The target was a DUF1284 domain-containing protein from Oscillospiraceae: MRALRGHHMFCTRLFSGSGYNQAFADNMGRLVENMQKGEKFQLVQGNDDICRYCPNREPEGCALGTEDVQRRDAAAMEVTGTAPGQVLDWAELRERLEKLSEEDFRYVCGDCRWQREGLCSYPLLKERTRP

The starting design was an 85-residue minibinder: SLFDATMDAFDELLEEEYGDDEEEKRFSRRNFKSELEEAMDDEEIRRKLEKMLDGPPGFPMPGINAVLKEEENREKLRKVLEEFN

A model of the two together, with the target as the first chain:
């Protein structure tokens, strides 16, 4: 069972093959593929199984701003009604993300590099959460 | 070494692209370096660089696209490969 931090619920759904390096992208791709096949994941606080292959990972934080990513995690769990320790699957994640407004998306991802570079967006989230 | 020569050339391109934006230079350098550090030998470094230089804009490293959009920048990195051939 894979561990995901809160904001990675969004990143996995929006993943289109890009990453900070190839190892990050390969790991994300394998993780998403396995979840699409029905593997469950558990929500955690702090560095997770995606951070494990990230070049920005620090022992107890993130070079992109530890407090910023923690804020994003908390916001993601808030808008999806989830909490650390909870186990979900891809189908349940889709249902929770499908209900989000554009304001919810902006609250979670509005300050994210991937959104600024045009690789993530609310229209893409709506496309990726269609039944 | 090919690694060192490549990083030196990339650092010059970062200065040209980002100037005083130290945060963006650190981010882009870290991610680029991390890609090359995964290589086991110079042949693998060469293959990674060739993939970046011959690929479309949007190769999977955010921030690096700005550096590689300009043909002049791509050519500078190609010259590093030629010098170590």
């Amino acid at each position: 069972m894979r561990a995901l931090r809160g904001h990675h619920m969004f990143c996995t759904r929006l993943f289109s093959g890009s990453g900070y390096n190839q190892a990050f992208a390969d790991n994300m791709g394998r993780l998403v593929e396995n979840m699409q096949k029905g593997e469950k994941f558990q929500l955690v606080q702090g560095n997770d199984d995606i951070c494990r292959y990230c070049p920005n990972r620090e022992p107890e934080g993130c070079a992109l701003g530890t407090e910023d990513v923690q804020r994003r995690d908390a916001a993601a769990m808030e808008v999806t009604g989830t909490a650390p320790g909870q186990v979900l699957d891809w189908a349940e994640l889709r249902e929770r993300l499908e209900k989000l407004s554009e304001e919810d998306f902006r609250y979670v991802c509005g300050d994210c590099r991937w959104q600024r570079e045009g690789l993530c967006s609310y229209p893409l989230l709506k496309e990726r959460t269609r039944p | 070494s090919l690694f060192d020569a490549t990083m030196d050339a990339f650092d010059e391109l970062l200065e040209e692209e980002y100037g005083d934006d130290e945060e963006e230079k650190r981010f882009s350098r870290r991610n680029f370096k991390s890609e090359l550090e995964e290589a086991m030998d110079d042949e693998e470094i060469r293959r990674k660089l060739e993939k970046m230089l011959d690929g479309p804009p949007g190769f999977p490293m955010p921030g690096i696209n700005a550096v590689l959009k300009e043909e002049e920048n791509r050519e500078k990195l190609r010259k590093v490969l030629e010098e170590f051939n």

The site centered on target residues Ser18 to Gln22, together with Pro55, Asn56 and Leu64 in loops and Arg113 and Trp114 on a helix. The binder met it with its second helix and a loop carrying residues 60 to 62. All structures and binding outcomes here were predicted by computer, not measured. Each variant was compared with its parent, the best design up to that point.

## Variant 1: positions 27 and 62

Changing phenylalanine 27 to serine and proline 62 to tyrosine gave a far poorer predicted binder. Binder Phe27 had rested against target Tyr20, Leu64 and Arg113, and binder Pro62 against target Trp114. The variant could not be placed reliably, and neither edit could be singled out.

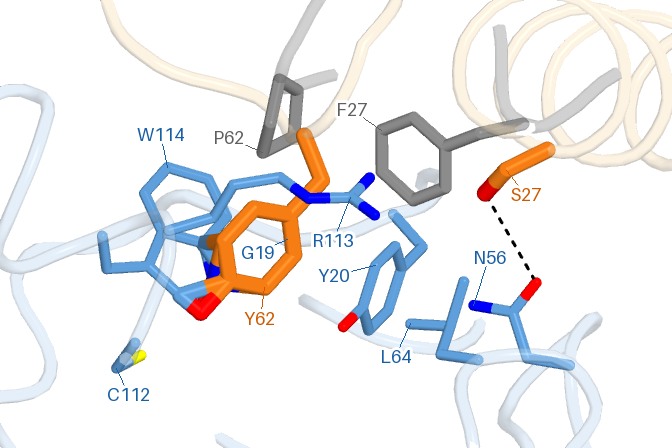
Proline 62 to tyrosine and phenylalanine 27 to serine, with old side chains gray, new ones orange, and target residues including Tyr20 and Trp114 blue. Here and below, any dashes link polar atoms that lie close in one sampled model; the text counts only contacts that most of the models share.

## Variant 2: positions 40, 60 and 66

Methionine 40 to serine, proline 60 to lysine and alanine 66 to glutamate were together predicted to boost binding greatly. Only Lys60 touched the target steadily, keeping a backbone hydrogen bond with Gly19, adding one to Ser18 and reaching Leu119. Binder Phe59 gained target Gly17, Ser18 and Gln22. Removing proline's ring may have let the loop settle, though that edit was not isolated. All three were carried forward.

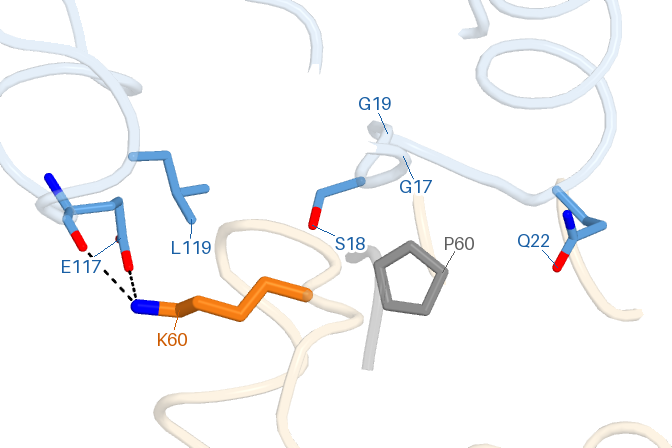
Proline 60 to lysine, with target Ser18, Gly19 and Leu119.

## Variant 3: position 60

Lysine 60 to phenylalanine was predicted to diminish binding. The new residue only grazed target Gly19 and Gln22, losing the backbone hydrogen bonds and the Leu119 contact. A bulky ring apparently fitted less well than a flexible chain.

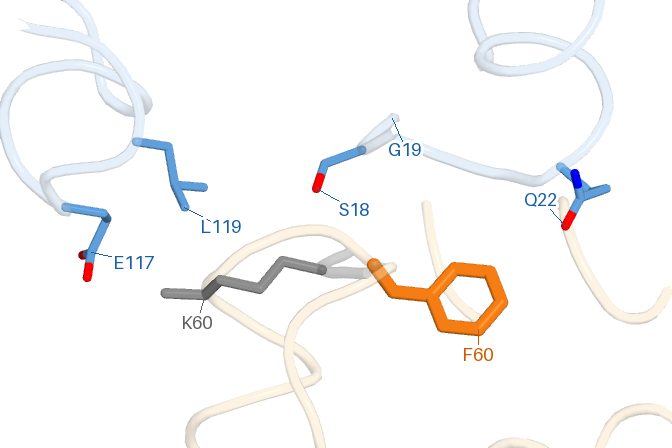
Lysine 60 to phenylalanine, with target Gly19, Gln22 and Leu119.

## Variant 4: position 62

Proline 62 to phenylalanine left predicted binding about the same and was not kept. Both residues lay against target Tyr20, Arg113 and Trp114. Phenylalanine added Glu117, Leu119 and a backbone hydrogen bond with Gly19, while binder Phe59 lost target Gln22.

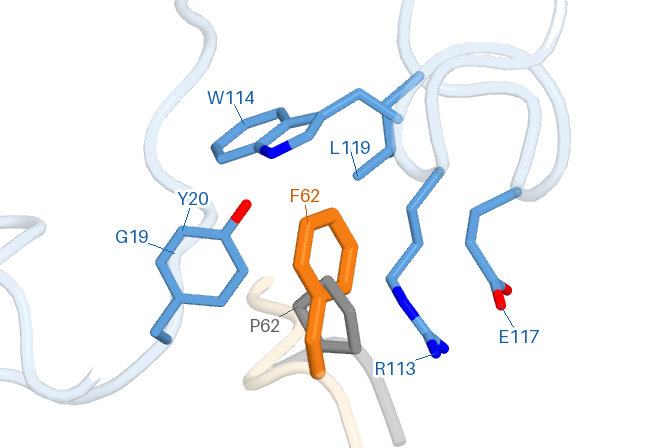
Proline 62 to phenylalanine, with target Tyr20, Arg113 and Trp114.

## Variant 5: position 35

Glutamate 35 to asparagine made a poorer predicted binder. The shorter helix residue hydrogen-bonded to the target backbone at Tyr20 instead of Gln22, and binder Met61 lost target Asn21. New contacts from binder Glu38 apparently did not compensate.

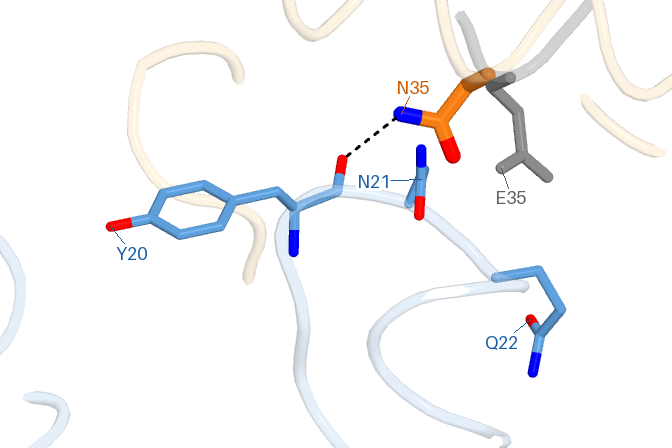
Glutamate 35 to asparagine, with target Tyr20, Asn21 and Gln22.

## Variant 6: positions 31 and 34

Asparagine 31 to valine with serine 34 to threonine was predicted to diminish binding sharply. The original residues had, respectively, touched target Tyr20 and hydrogen-bonded to target Asn21. No dependable complex emerged. Both replacements branch near the backbone, which may have suited the helix poorly.

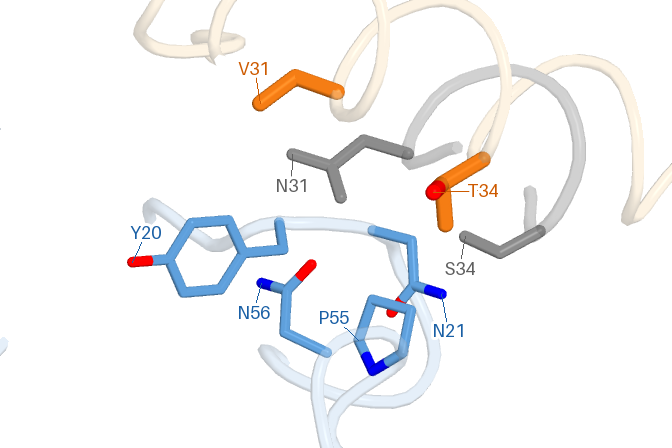
Serine 34 to threonine and asparagine 31 to valine, with target Tyr20 and Asn21.

## Variant 7: position 27

Phenylalanine 27 to leucine produced a better predicted binder, which became the parent. Leucine kept target Leu64 and Arg113 and exchanged Tyr20 for Ala63. Binder Arg26 gained a hydrogen bond to the target's Ala63 backbone, while binder Arg30 traded its bond to target Asn56 for one to the Pro55 backbone and a salt bridge with Glu58. A smaller hydrophobic residue may have seated the helix better.

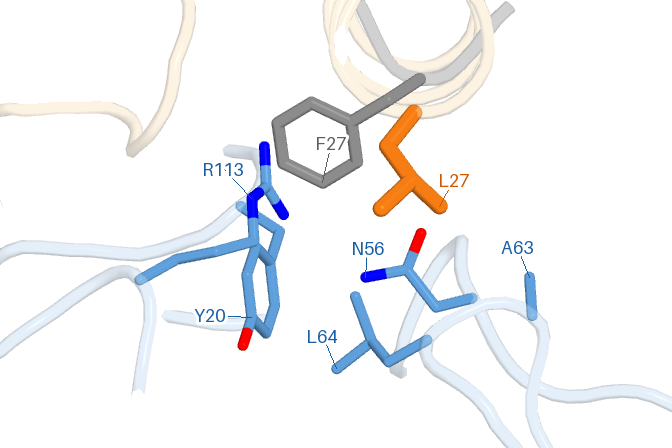
Phenylalanine 27 to leucine, with target Ala63, Leu64 and Arg113.

## Variant 8: positions 28, 30 and 62

Serine 28 to glutamate, arginine 30 to serine and proline 62 to lysine gave a much poorer predicted binder. Its placement was uncertain. Binder Ser28 had scarcely met the target, so losing Arg30's polar contacts or Pro62's packing seemed the likelier cause.

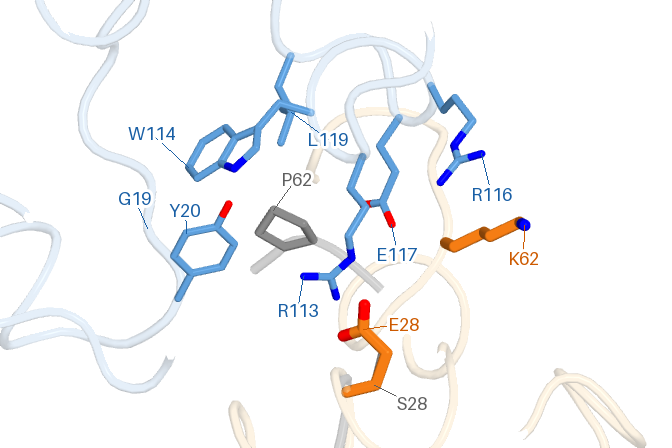
Proline 62 to lysine and serine 28 to glutamate, overlaid on the parent's pose, with target Arg113 and Trp114.

## Variant 9: positions 24 and 31

Glutamate 24 to aspartate and asparagine 31 to methionine were predicted to diminish binding greatly. Binder Glu24 had formed a salt bridge with target Arg113, and binder Asn31 a hydrogen bond with target Asn56. Aspartate's shorter reach or methionine's lack of an amide could have been responsible, but no reliable structure showed which.

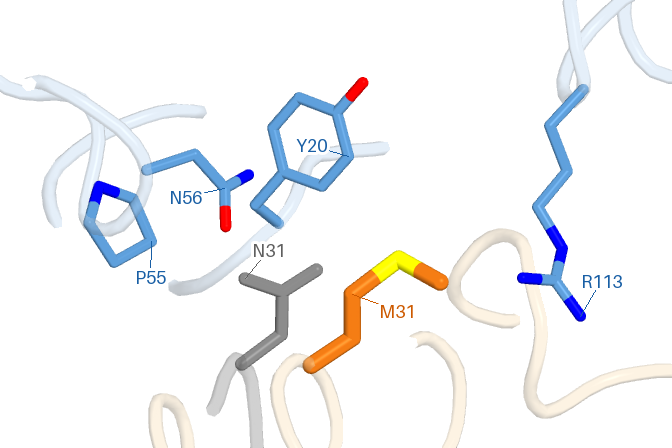
Asparagine 31 to methionine, with target Tyr20 and Asn56.

## Variant 10: positions 27, 51 and 59

With leucine 27 to glutamate, lysine 51 to glutamate and phenylalanine 59 to tyrosine, the variant was a far poorer predicted binder. Glu27 gained a salt bridge with target Arg113, but position 51 lost its hydrogen bond to target Gln22. Tyr59 only brushed target Asn21 and Gln22, where phenylalanine had packed broadly.

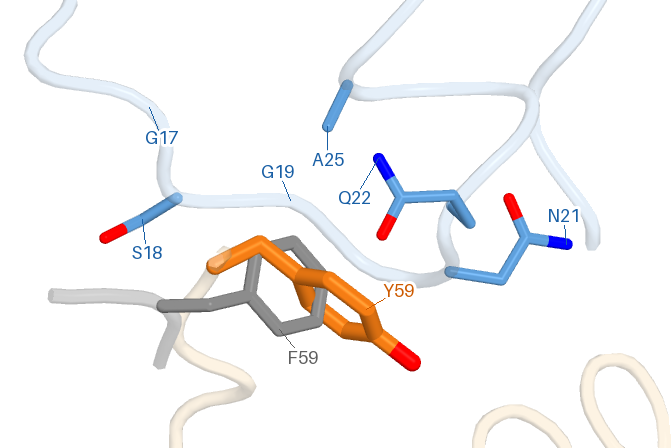
Phenylalanine 59 to tyrosine, with target Ser18, Asn21 and Gln22.

## Variant 11: positions 60 and 61

Lysine 60 to threonine plus methionine 61 to asparagine was predicted to diminish binding steeply. Both new residues made only glancing contact, position 60 lost its backbone hydrogen bonds, and binder Phe59 left target Ser18, Gln22 and Ala25. The loop seemed to loosen as a unit.

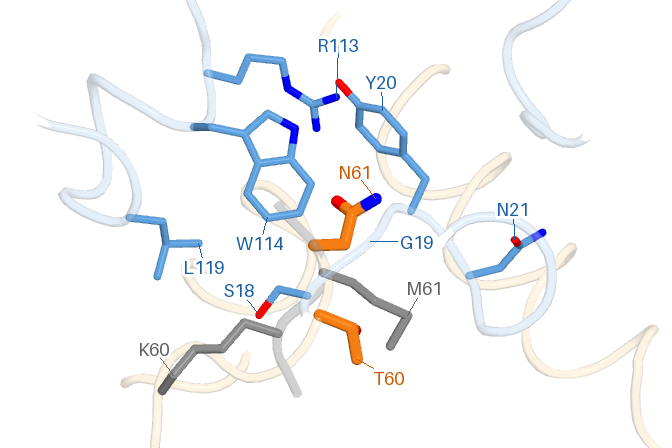
Lysine 60 to threonine and methionine 61 to asparagine, with target Ser18, Gly19 and Tyr20.

## Variant 12: positions 35 and 64

Glutamate 35 to asparagine with isoleucine 64 to valine was predicted to boost binding, and both were kept. Asn35 now preserved the hydrogen bond to the target's Gln22 backbone, while binder Ser34 and Glu38 gained target Pro55 and Asn21, respectively. Binder residue 64 had no steady target contact before or after. The contrast with variant 5 could have reflected the valine, the inherited Leu27, or both.

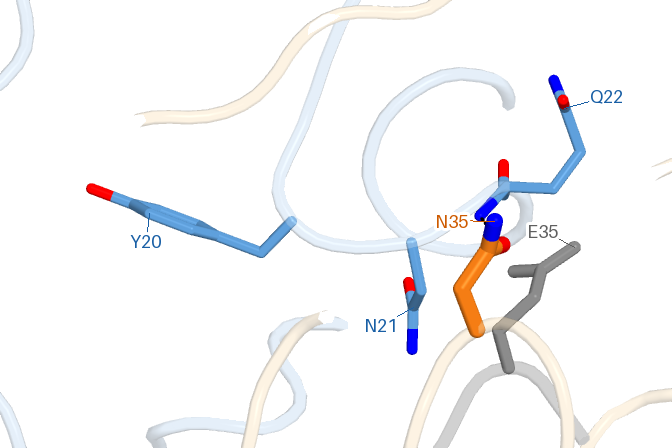
Glutamate 35 to asparagine, with target Tyr20, Asn21 and Gln22.

## Variant 13: positions 27 and 61

Leucine 27 to phenylalanine and methionine 61 to proline yielded a far poorer predicted binder. Both new residues touched target Tyr20, but binder Arg30 and Asn35 lost their hydrogen bonds to the target backbone at Pro55 and Gln22. The larger ring may have undone the helix's earlier adjustment.

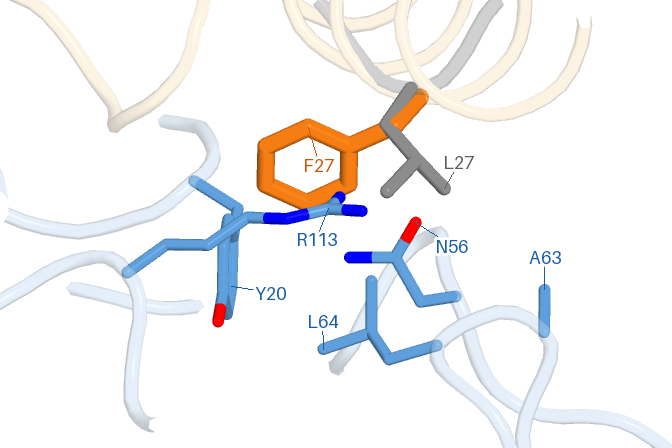
Leucine 27 to phenylalanine, with target Tyr20, Leu64 and Arg113.

## Variant 14: position 35

Asparagine 35 to glutamine was predicted to diminish binding. The longer amide kept the same contacts, so the cost may have been indirect: binder Arg30 left target Ala63, and binder Lys51 lost its hydrogen bond to target Gln22.

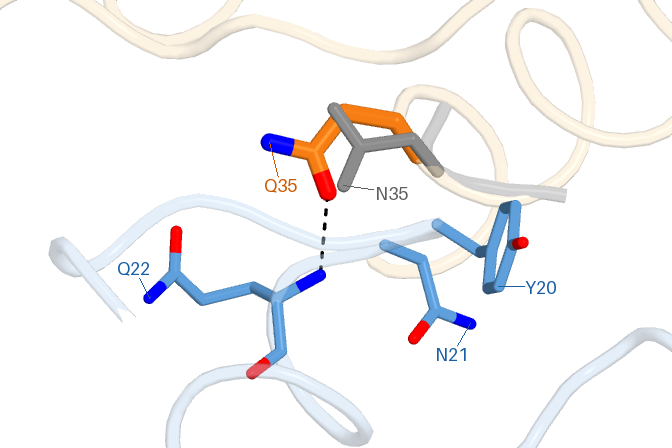
Asparagine 35 to glutamine, with target Asn21 and Gln22.

## Variant 15: positions 31, 35 and 60

Asparagine 31 to glutamine, asparagine 35 to serine and lysine 60 to phenylalanine made a much poorer predicted binder, with no trustworthy bound arrangement. The replaced residues had hydrogen-bonded to target Asn56, Gln22 and Ser18, respectively. Only the phenylalanine edit had been tried alone, also unfavorably.

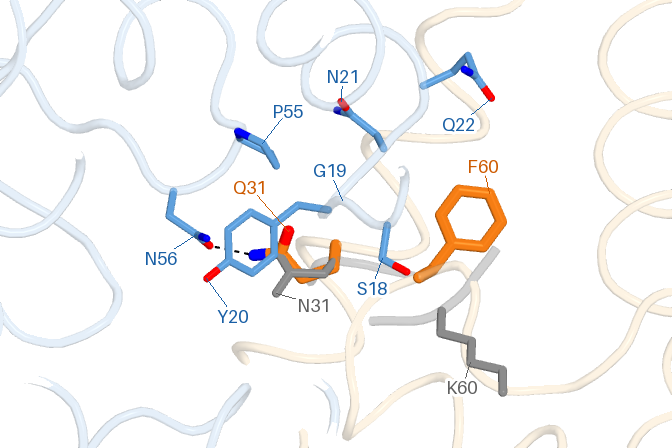
Lysine 60 to phenylalanine and asparagine 31 to glutamine, with target Ser18, Tyr20 and Asn56.

## Variant 16: position 61

On its own, methionine 61 to proline gave a poorer predicted binder. Contact with target Tyr20 survived, but binder Asn35 and Lys51 lost their hydrogen bonds to target Gln22. Stiffening the loop may have shifted other parts of the interface.

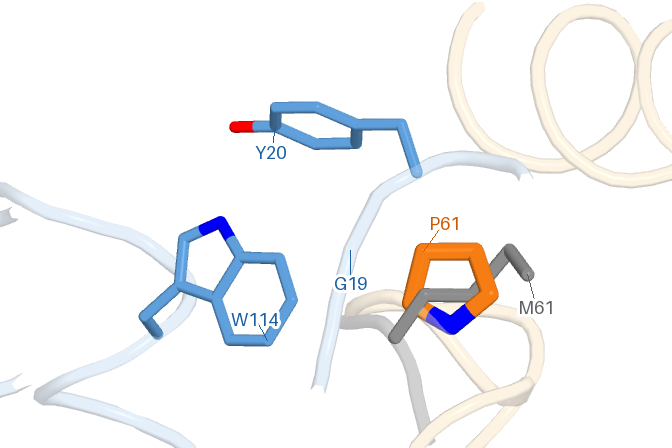
Methionine 61 to proline, with target Gly19, Tyr20 and Trp114.

## Variant 17: positions 55 and 61

Glycine 55 to proline combined with methionine 61 to proline was predicted to diminish binding severely. Position 55 had no steady target contact, Pro61 still met target Tyr20, and binder Glu38 lost target Ala23. The contacts did not explain so large a drop, though loop strain was possible.

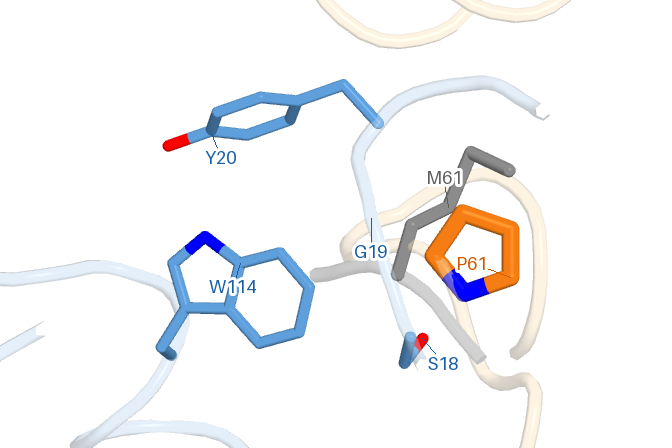
Methionine 61 to proline, with target Ser18, Tyr20 and Trp114.

## Variant 18: positions 24, 30 and 59

Glutamate 24 to glutamine, arginine 30 to methionine and phenylalanine 59 to valine resulted in a far poorer predicted binder that could not be positioned with confidence. The edits simultaneously removed the charge paired with target Arg113, a hydrogen-bond donor to target Pro55, and the ring covering the target's Ser18 loop.

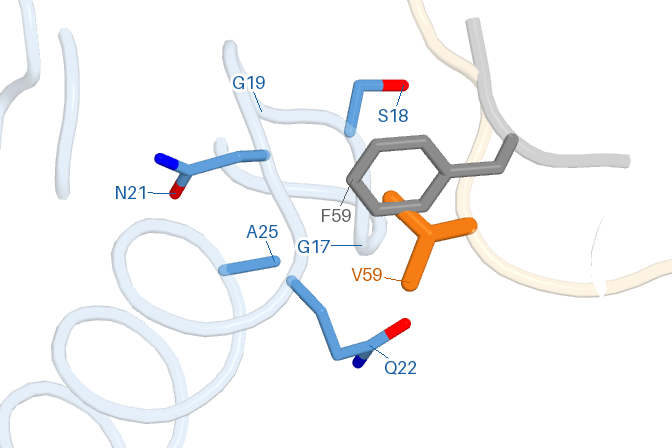
Phenylalanine 59 to valine, with target Ser18, Gln22 and Ala25.

## The final design and what the predictions favored

Variant 12 was the best overall and a far better predicted binder than the start. It carried Leu27, Asn35, Ser40, Lys60, Val64 and Glu66: SLFDATMDAFDELLEEEYGDDEEEKRLSRRNFKSNLEEASDDEEIRRKLEKMLDGPPGFKMPGVNEVLKEEENREKLRKVLEEFN

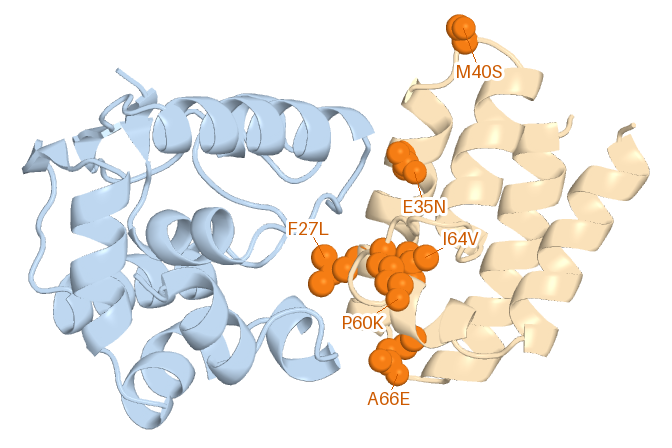
The final complex, with the target pale blue, the binder pale orange, and side chains that differ from the start as orange spheres.

Along the binder's helix, the predictions favored a medium-sized hydrophobic residue, leucine, at position 27, amid polar side chains of suitable reach. Binder Glu24 paired with target Arg113, while binder Arg30, Asn31, Asn35 and Glu38 hydrogen-bonded to target Pro55, Asn56, Gln22 and Asn21, respectively. The preference at 35 depended on context, and positions 24, 30 and 31 were edited only in combinations.

In the binder's loop, they favored phenylalanine at 59 spread over the target's Ser18 region, although it too was never edited alone. Flexible lysine at 60 allowed backbone hydrogen bonding to that region, methionine at 61 lay against target Tyr20, and proline or phenylalanine at 62 met target Trp114. The predictions argued against phenylalanine at 27 or 60, glutamine at 35 and proline at 61, and against replacing several contacting residues at once.